The target is a contact-dependent growth inhibition system immunity protein from Curtobacterium, possibly a single domain of it. Its binding site is a mostly helical surface where acidic side chains surround small nonpolar patches.

Target sequence: MDFRILTSANVERGAPALWNLLNAVFHADWRDDFDSARKALEADLSQYGSPDKQLVHEEAAELLANDLTDSQVEHFLELSGADLWIESELHMSGRAFARLIFDLTEDAA

Starting design, a 91-residue helical minibinder: SSPEEIEIQKALRRQIYALIRDVGRLKARAYAIEKRGPEAAERLMAELDALQAQLESLLEEEPPIEVVKKALDEIQKAIEEIEKEIEELAQ

Here is the predicted structure of the unmutated complex.
């Protein structure tokens, strides 16, 4: 993925598993069911089989390897349509958030 | 709407969101097998796109509870058959 040109189409096509995780977990009503974003992620990922976790893991690794800045990861999140404020709700930078997802899916690798 | 109906509606919306997640998860799997079977992946993606549009329509239009329940049962069955096909292609 070319990090200089982030669009809604590019993020969904370039990182479809990661895009879907963020878009589907952090829908408009997610706070009705979870009192933290980490719990929401863990609950969804607990239902993933190994092939699905592996796709998310590889895409998170690609984000980290392509030297995206914290702001670019935050922009990726915005373009995914996720209703999540990572700095205020998780107290994480964009790269720390990408690393969290990488770590949460590592056991599939 | 009664309190009971409100809780049913909330449960159905959660189910719609969960099925949207499952469709997207399977679309990502279809992308992953595209190199091995581009025609099969294209067909599966089109089927998944149609299911996604159905689910999004249910969120937007908010039809009666019984219409939503029936639609979700049919969509769940379609998802299960698509996942089975993806697993067979991934062997």
């Amino acid at each position: 993925m070319d990090f200089r040109i982030l669009t809604s189409a590019n993020v969904e096509r370039g990182a479809p598993a990661l895009w879907n995780l963020l878009n589907a977990v952090f829908h408009a009503d997610w706070r009705d069911d979870f009192d933290s974003a980490r719990k929401a992620l863990e609950a969804d990922l607990s239902q993933y089989g190994s092939p699905d976790k592996q796709l998310v893991h590889e895409e998170a690794a690609e984000l980290l390897a392509n030297d995206l800045t914290d702001s670019q990861v935050e922009h990726f999140l915005e373009l995914s349509g996720a209703d999540l404020w990572i700095e205020s709700e998780l107290h994480m930078s964009g790269r720390a958030f990408a690393r969290l997802i990488f770590d949460l899916t590592e056991d599939a690798a | 709407s009664s309190p009971e109906e409100i809780e049913i509606q909330k449960a159905l919306r959660r189910q719609i969101y969960a099925l949207i997640r499952d469709v997207g998860r399977l679309k990502a799997r279809a992308y992953a097998i595209e190199k091995r079977g581009p025609e099969a992946a294209e067909r599966l993606m089109a089927e998944l796109d149609a299911l996604q549009a159905q689910l999004e329509s249910l969120l937007e239009e908010e039809p009666p509870i019984e219409v939503v329940k029936k639609a979700l049962d049919e969509i769940q069955k379609a998802i299960e058959e698509i996942e089975k096909e993806i697993e067979e292609l991934a062997q």

All structures and binding effects here are computed, and only experiments could confirm them.

The binder lays helix 1 across the site. At one end, its Arg13, Arg14 and Tyr17 meet target His27, Asp29 and Asp33. Further along, its Arg21 pairs with target Asp44, and its Arg25 and Arg29 with target Asp52. Binder Lys27 reaches target Glu12, while binder Ala28, Tyr31 and Ala32 cover target Pro16, Ala17 and Leu55.

Round 1 makes the mutation p.Arg21Glu. Binder Arg21 has a backbone hydrogen bond with target Asn20, rests against Ala24 and forms a salt bridge with Asp44. When it comes to this charge reversal, predicted binding gets far better, and the variant becomes the best design so far. Glu21 keeps the Asn20 and Ala24 contacts and adds a hydrogen bond to target Tyr48. It also sits near the like charge of Asp44, so charge pairing does not explain the gain. A shorter polar side chain may simply fit this spot better.

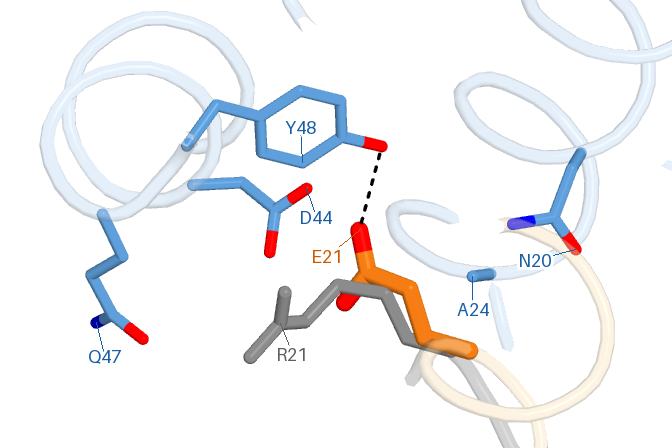
The p.Arg21Glu mutation, with the old side chain in gray, the new one in orange, and target Asn20, Ala24, Asp44 and Tyr48 in blue. Only one of the repeated predictions is pictured each time, with dashes for its possible hydrogen bonds; the text follows the consensus of the predictions, so the two can differ.

Round 2 combines p.Glu21His and p.Val23Ala. Binder Glu21 touches target Asn20, Ala24 and Tyr48, while Val23, on the same helix, has no lasting contact with the target. The predicted affinity goes down. His21 lies against target Asp44 and Tyr48 and hydrogen-bonds to both, so the contacts offer no clear explanation. The ring may fit awkwardly, or trimming Val23 may alter the binder's own packing.

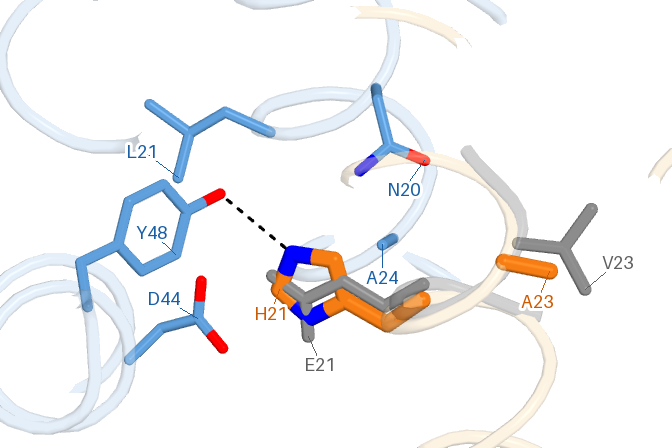
The p.Glu21His and p.Val23Ala mutations, with target Asn20, Ala24, Asp44 and Tyr48.

Round 3 pairs p.Arg14Asn with p.Glu21Trp. Binder Arg14 forms a salt bridge with target Asp33, and Glu21 hydrogen-bonds to target Tyr48. In terms of predicted binding, the pair makes the binder far inferior to the best design so far. Asn14 only grazes Asp33. Trp21 spreads over target Ala24, Asp44, Gln47 and Tyr48, and binder Arg25 comes away from Tyr48. Both the lost salt bridge and the bulky ring could contribute.

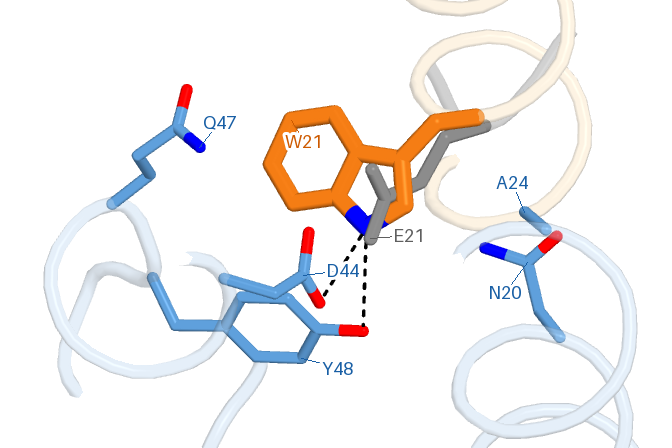
The p.Glu21Trp mutation, with target Asn20, Ala24, Asp44, Gln47 and Tyr48.

Round 4 tries p.Glu21His with p.Met45Ile. Binder Glu21 sits by target Ala24 and Tyr48, whereas Met45, on helix 2, has no regular partner on the target. This variant is expected to leave the binder less able to bind. His21 again hydrogen-bonds to target Asp44 and Tyr48. Histidine has now fallen short with two different companions, which casts suspicion on it without isolating it.

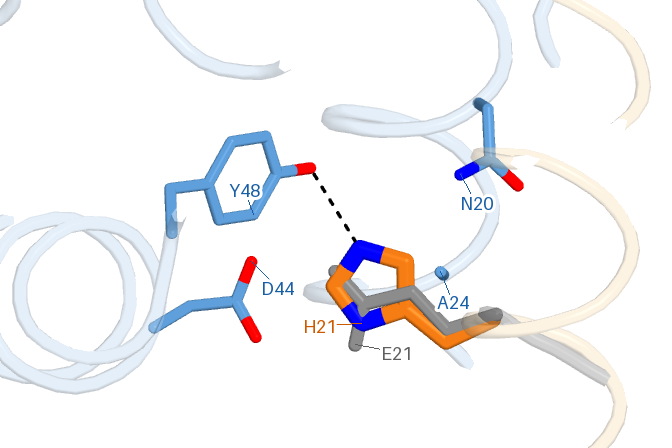
The p.Glu21His mutation, with target Asn20, Ala24, Asp44 and Tyr48.

Round 5 introduces p.Tyr17Thr and p.Ala32Tyr. Binder Tyr17 lies against target loop residues His27 and Asp29, and Ala32 against target Leu55. With these mutations, modelled binding gets worse. Tyr32 reaches target Pro16 and Leu55 and hydrogen-bonds to Glu59. Thr17, however, loses hold of the loop, and the salt bridges of binder Arg13 and Arg14 disappear. The cost could come from those losses or from accommodating a large ring at position 32.

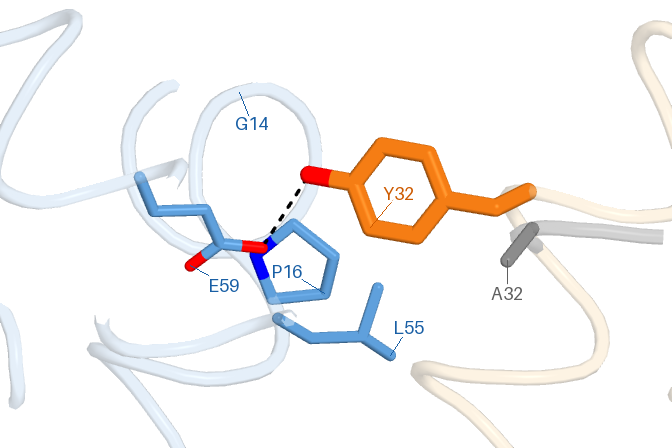
The p.Ala32Tyr mutation, with target Gly14, Pro16, Leu55 and Glu59.

Round 6 applies p.Arg25Glu and p.Arg29Thr. Binder Arg25 leans on target Tyr48 and forms a salt bridge with Asp52, while Arg29 now only brushes target Asp52 and Leu55. The computed affinity falls. The binder adopts a different pose, with Glu25 just reaching target His91 and Thr29 making no consistent contact. Replacing two positive charges with an acid and a neutral residue probably makes this stretch a poor match for Asp52.

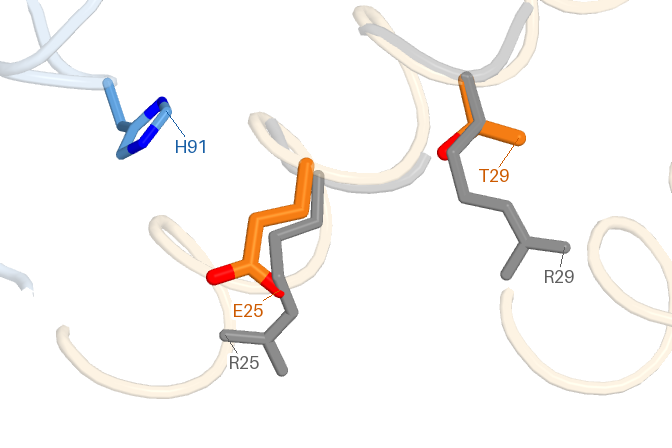
The p.Arg25Glu and p.Arg29Thr mutations, with the old binder laid onto the new pose and target His91 drawn.

Round 7 combines p.Arg25Thr and p.Ala32Phe. Binder Arg25 engages target Tyr48 and Asp52, and Ala32 touches target Leu55. In modelled binding, the result is far inferior to the best design so far. Thr25 hydrogen-bonds to target Asn20 and still touches Asp52, but cannot form a salt bridge. Phe32 finds no partner beyond Leu55. Losing arginine's reach and charge is a likely cause, although the added ring may share the blame.

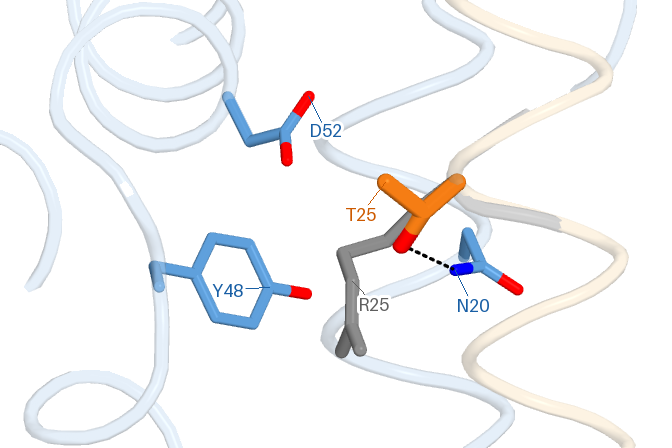
The p.Arg25Thr mutation, with target Asn20, Tyr48 and Asp52.

Round 8 joins p.Glu21Leu to p.Ala32Phe. Binder Glu21 has hydrogen bonds with target Asn20 and Tyr48, and Ala32 sits against target Leu55. The variant is predicted to be far less able to bind. Leu21 rests on target Ala24, Asp44 and Tyr48 with neither hydrogen bond, and Phe32 stays on Leu55. A nonpolar group against a carboxylate may be costly, since it displaces water without replacing its bonds. Phe32, however, is common to this large drop and the previous one.

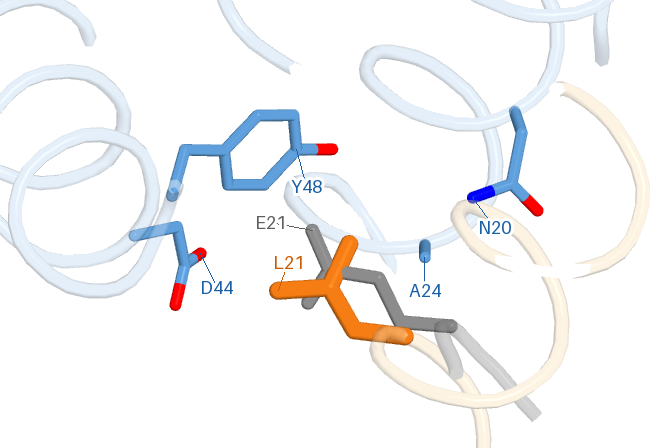
The p.Glu21Leu mutation, with target Asn20, Ala24, Asp44 and Tyr48.

Round 9 brings p.Arg29His and p.Gln52Arg. Binder Arg29 makes only glancing contact with target Asp52 and Leu55, and binder Gln52, on helix 2, has no stable target contact. For this pair, predicted binding gets better, and both mutations join Glu21 in the best design so far. His29 settles against target Pro51 and Leu55 and hydrogen-bonds to Asp52. Binder Arg52 forms a salt bridge with target Glu12 and lies against Trp19, while binder Lys27 adds packing against Glu12. Recruiting a second helix plausibly helps, though this round cannot divide the credit.

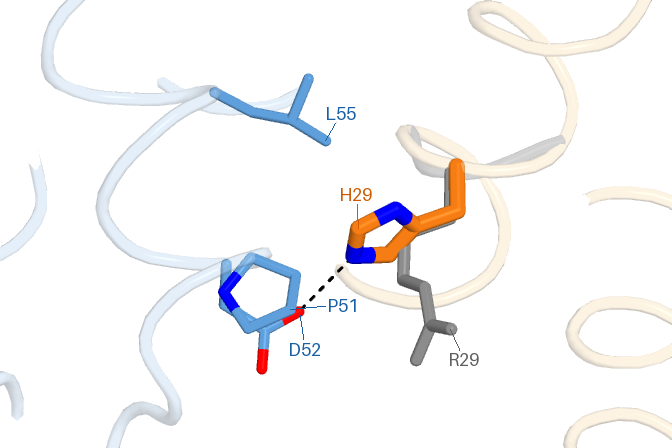
The p.Arg29His mutation, with target Pro51, Asp52 and Leu55.

Round 10 makes p.Arg25Pro, at the binder residue that spans target Tyr48 and Asp52. The predicted affinity drops sharply. The binder can no longer be placed on the target with confidence, so no new contacts can be described. Proline lacks the backbone amide hydrogen that a helix relies on, so it probably distorts helix 1 as well as removing the salt bridge.

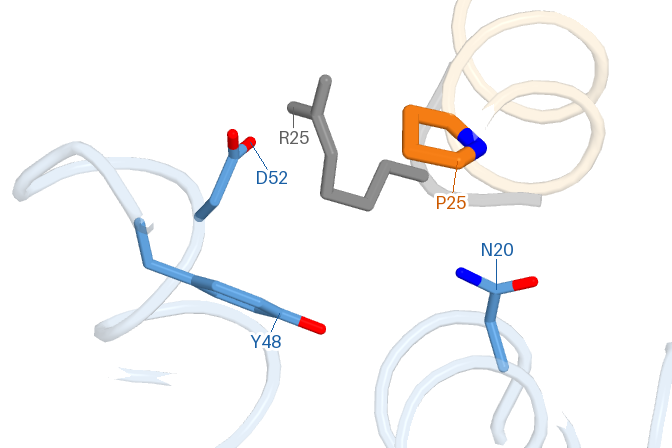
The p.Arg25Pro mutation, with target Asn20, Tyr48 and Asp52.

Round 11 tests p.Glu21Asn with p.Lys84Ala. Binder Glu21 contacts target Asn20, Ala24 and Tyr48, while Lys84, on helix 3, has no persistent target contact. In terms of predicted binding, the variant is about on par with the best design so far, and it is not carried forward. Asn21 keeps Ala24 and hydrogen-bonds to target Asn20 and Asp44. The bond to Tyr48 thus looks replaceable, and what glutamate and asparagine share may matter more: both are polar and of modest size.

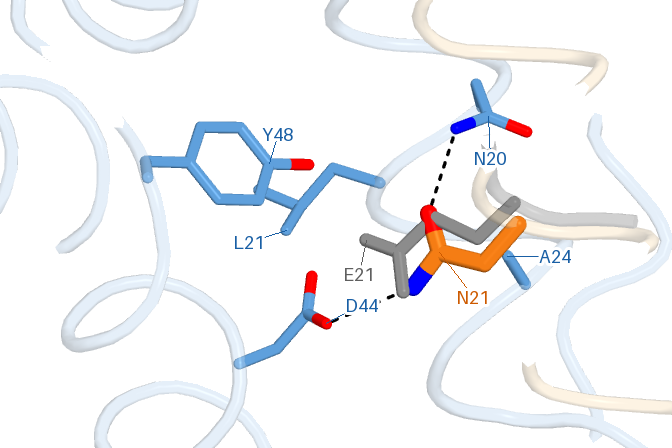
The p.Glu21Asn mutation, with target Asn20, Ala24, Asp44 and Tyr48.

Round 12 makes p.Glu21Phe alone, replacing the binder side chain that hydrogen-bonds to target Tyr48. This is expected to leave the binder less able to bind. Phe21 keeps the backbone bond with target Asn20 and rests against Ala24 and Tyr48, but its ring offers no hydrogen bond. As with tryptophan, binder Arg25 loses its contact with Tyr48, suggesting that a large aromatic residue competes with its neighbour one helical turn away.

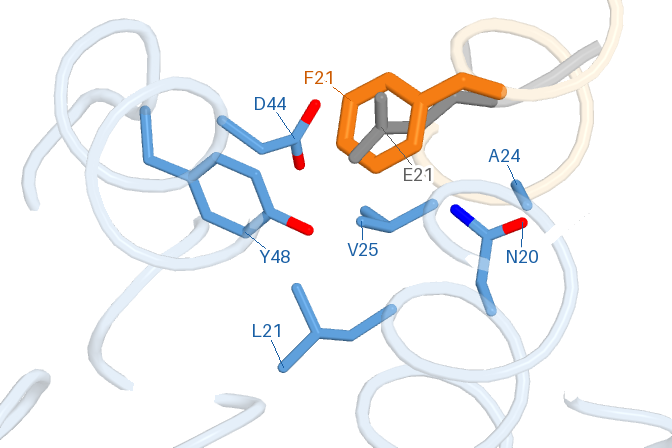
The p.Glu21Phe mutation, with target Asn20, Ala24, Asp44 and Tyr48.

Round 13 combines p.Arg14Lys and p.Glu34Met. Binder Arg14 both packs and pairs with target Asp33, and binder Glu34, at the far end of helix 1, forms a salt bridge with the target's Arg13. Here computed binding gets far worse. Lys14 keeps the salt bridge without the packing, and Met34 has no steady partner. Binder Arg52 gains a hydrogen bond to target Asn23 but loses its bridge to Glu12, and binder Lys27 stops packing there. Disruption of the charged network around target Glu12 and Arg13 is a plausible cause, though Lys14 may contribute.

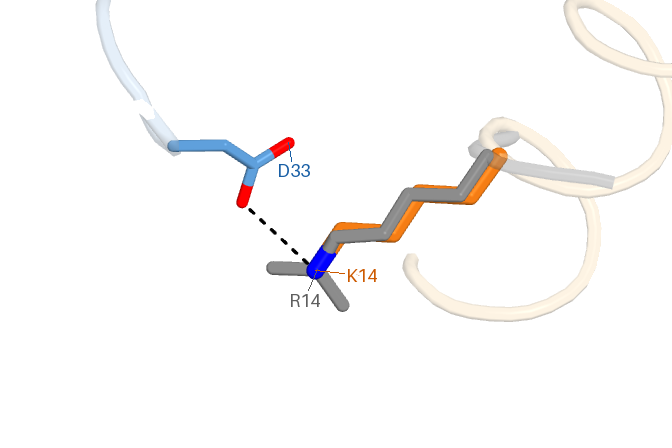
The p.Arg14Lys mutation, with target Asp33.

Round 14 pairs p.Glu21Asn with p.His29Arg. Binder Glu21 hydrogen-bonds to target Tyr48, and His29 touches target Pro51, Asp52 and Leu55. The predicted affinity stays roughly flat, and the best design so far is unchanged. Asn21 again bonds to target Asn20 and Asp44. Arg29 takes over the salt bridge with Asp52, while binder Arg25 switches to Asp44. Since arginine can return to position 29 at little apparent cost, the gain in round 9 may owe more to binder Arg52.

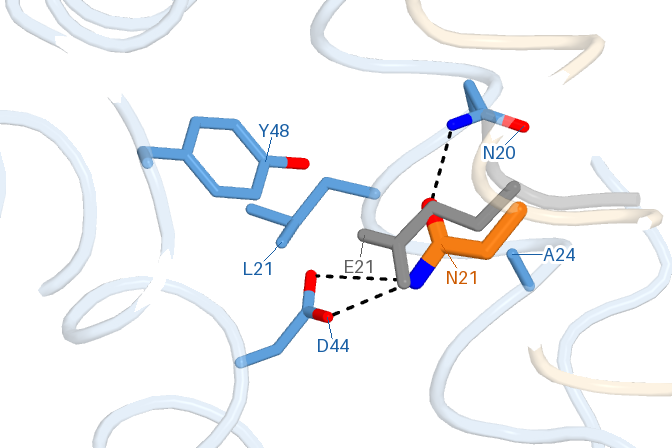
The p.Glu21Asn mutation, with target Asn20, Leu21, Ala24, Asp44 and Tyr48.

Round 15 makes p.Ala28Trp. The methyl group of binder Ala28 sits against target Pro16 and Ala17. In modelled binding, this variant is inferior to the best design so far. Trp28 keeps those partners and extends to target Asn20, Asp52 and Leu55. Meanwhile, binder Arg25 loses its packing against target Tyr48 and Asp52, as does Lys27 against target Glu12. The large ring probably makes room for itself at its neighbours' expense.

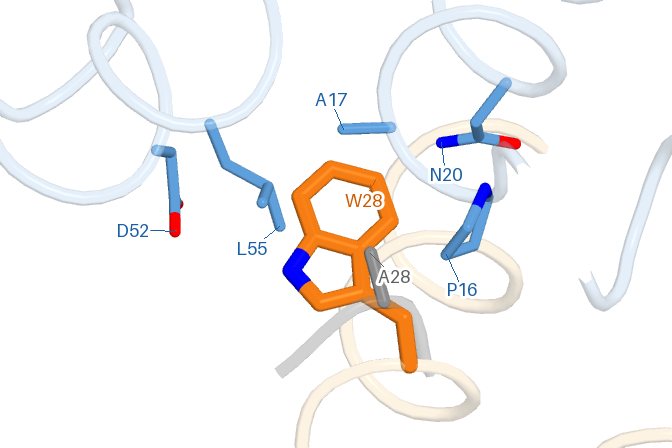
The p.Ala28Trp mutation, with target Pro16, Ala17, Asn20, Asp52 and Leu55.

Round 16 makes p.Tyr17Lys. Binder Tyr17 lies on target His27 and Asp29 and hydrogen-bonds to the latter. The variant is predicted to be about as able to bind as before, and it is not kept. Lys17 makes no lasting target contact, and binder Arg13 and Arg14 lose their salt bridges to target Asp29 and Asp33. The contacts do not explain the even outcome, and this end of the interface may contribute less than it appears to.

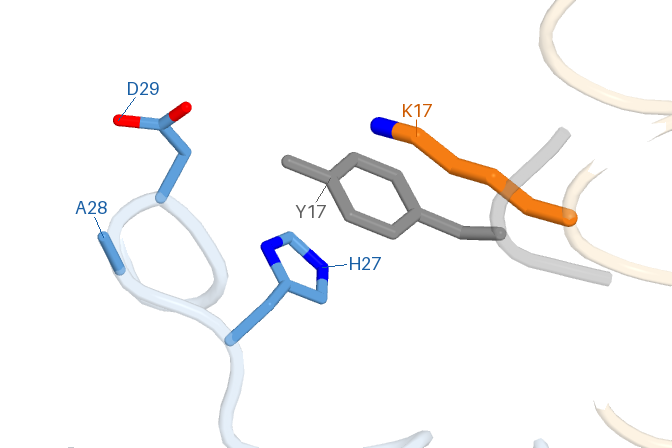
The p.Tyr17Lys mutation, with target His27, Ala28 and Asp29.

The best design overall comes from round 9 and carries p.Arg21Glu, p.Arg29His and p.Gln52Arg. It is predicted to bind far better than the starting design, and its interface is modelled with confidence.

Final sequence: SSPEEIEIQKALRRQIYALIEDVGRLKAHAYAIEKRGPEAAERLMAELDALRAQLESLLEEEPPIEVVKKALDEIQKAIEEIEKEIEELAQ

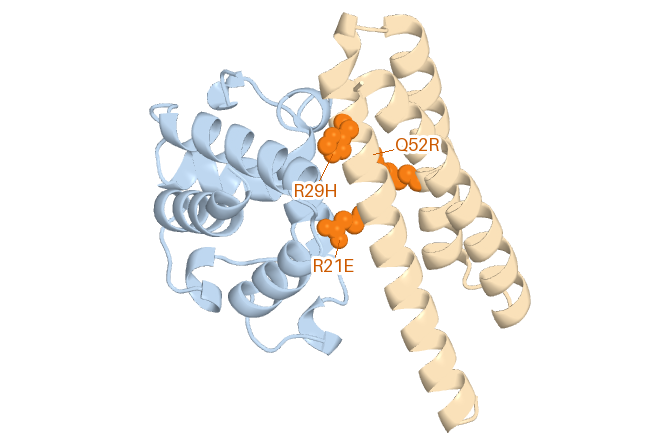
The whole final complex, with the target in pale blue, the binder in pale orange and the side chains that differ from the start as orange spheres.

Against this target, the predictions favor an unbroken helix 1 with a modestly sized polar residue at binder position 21, facing target Asn20, Ala24 and Tyr48. Glutamate has the clearest support, and asparagine appears comparable. They also favor arginine at position 25, within reach of target Tyr48 and Asp52, and small residues at 28 and probably 32, over target Pro16, Ala17 and Leu55. Position 29 seems to accept histidine or arginine as a partner for target Asp52.

Around this core, the favored design sets binder Lys27 and Arg52 against target Glu12, and binder Glu34 against target Arg13. Binder Arg14 is prudent to keep near target Asp33, although it is never changed alone, while position 17 tolerates lysine. The predictions disfavor arginine, rings and possibly leucine at 21, bulk at 28 or 32, and the replacement of Arg25, whether by proline alone or by threonine or glutamate alongside other mutations. A side chain that touches more of this target is often predicted to bind less well, particularly when its neighbours lose their own contacts.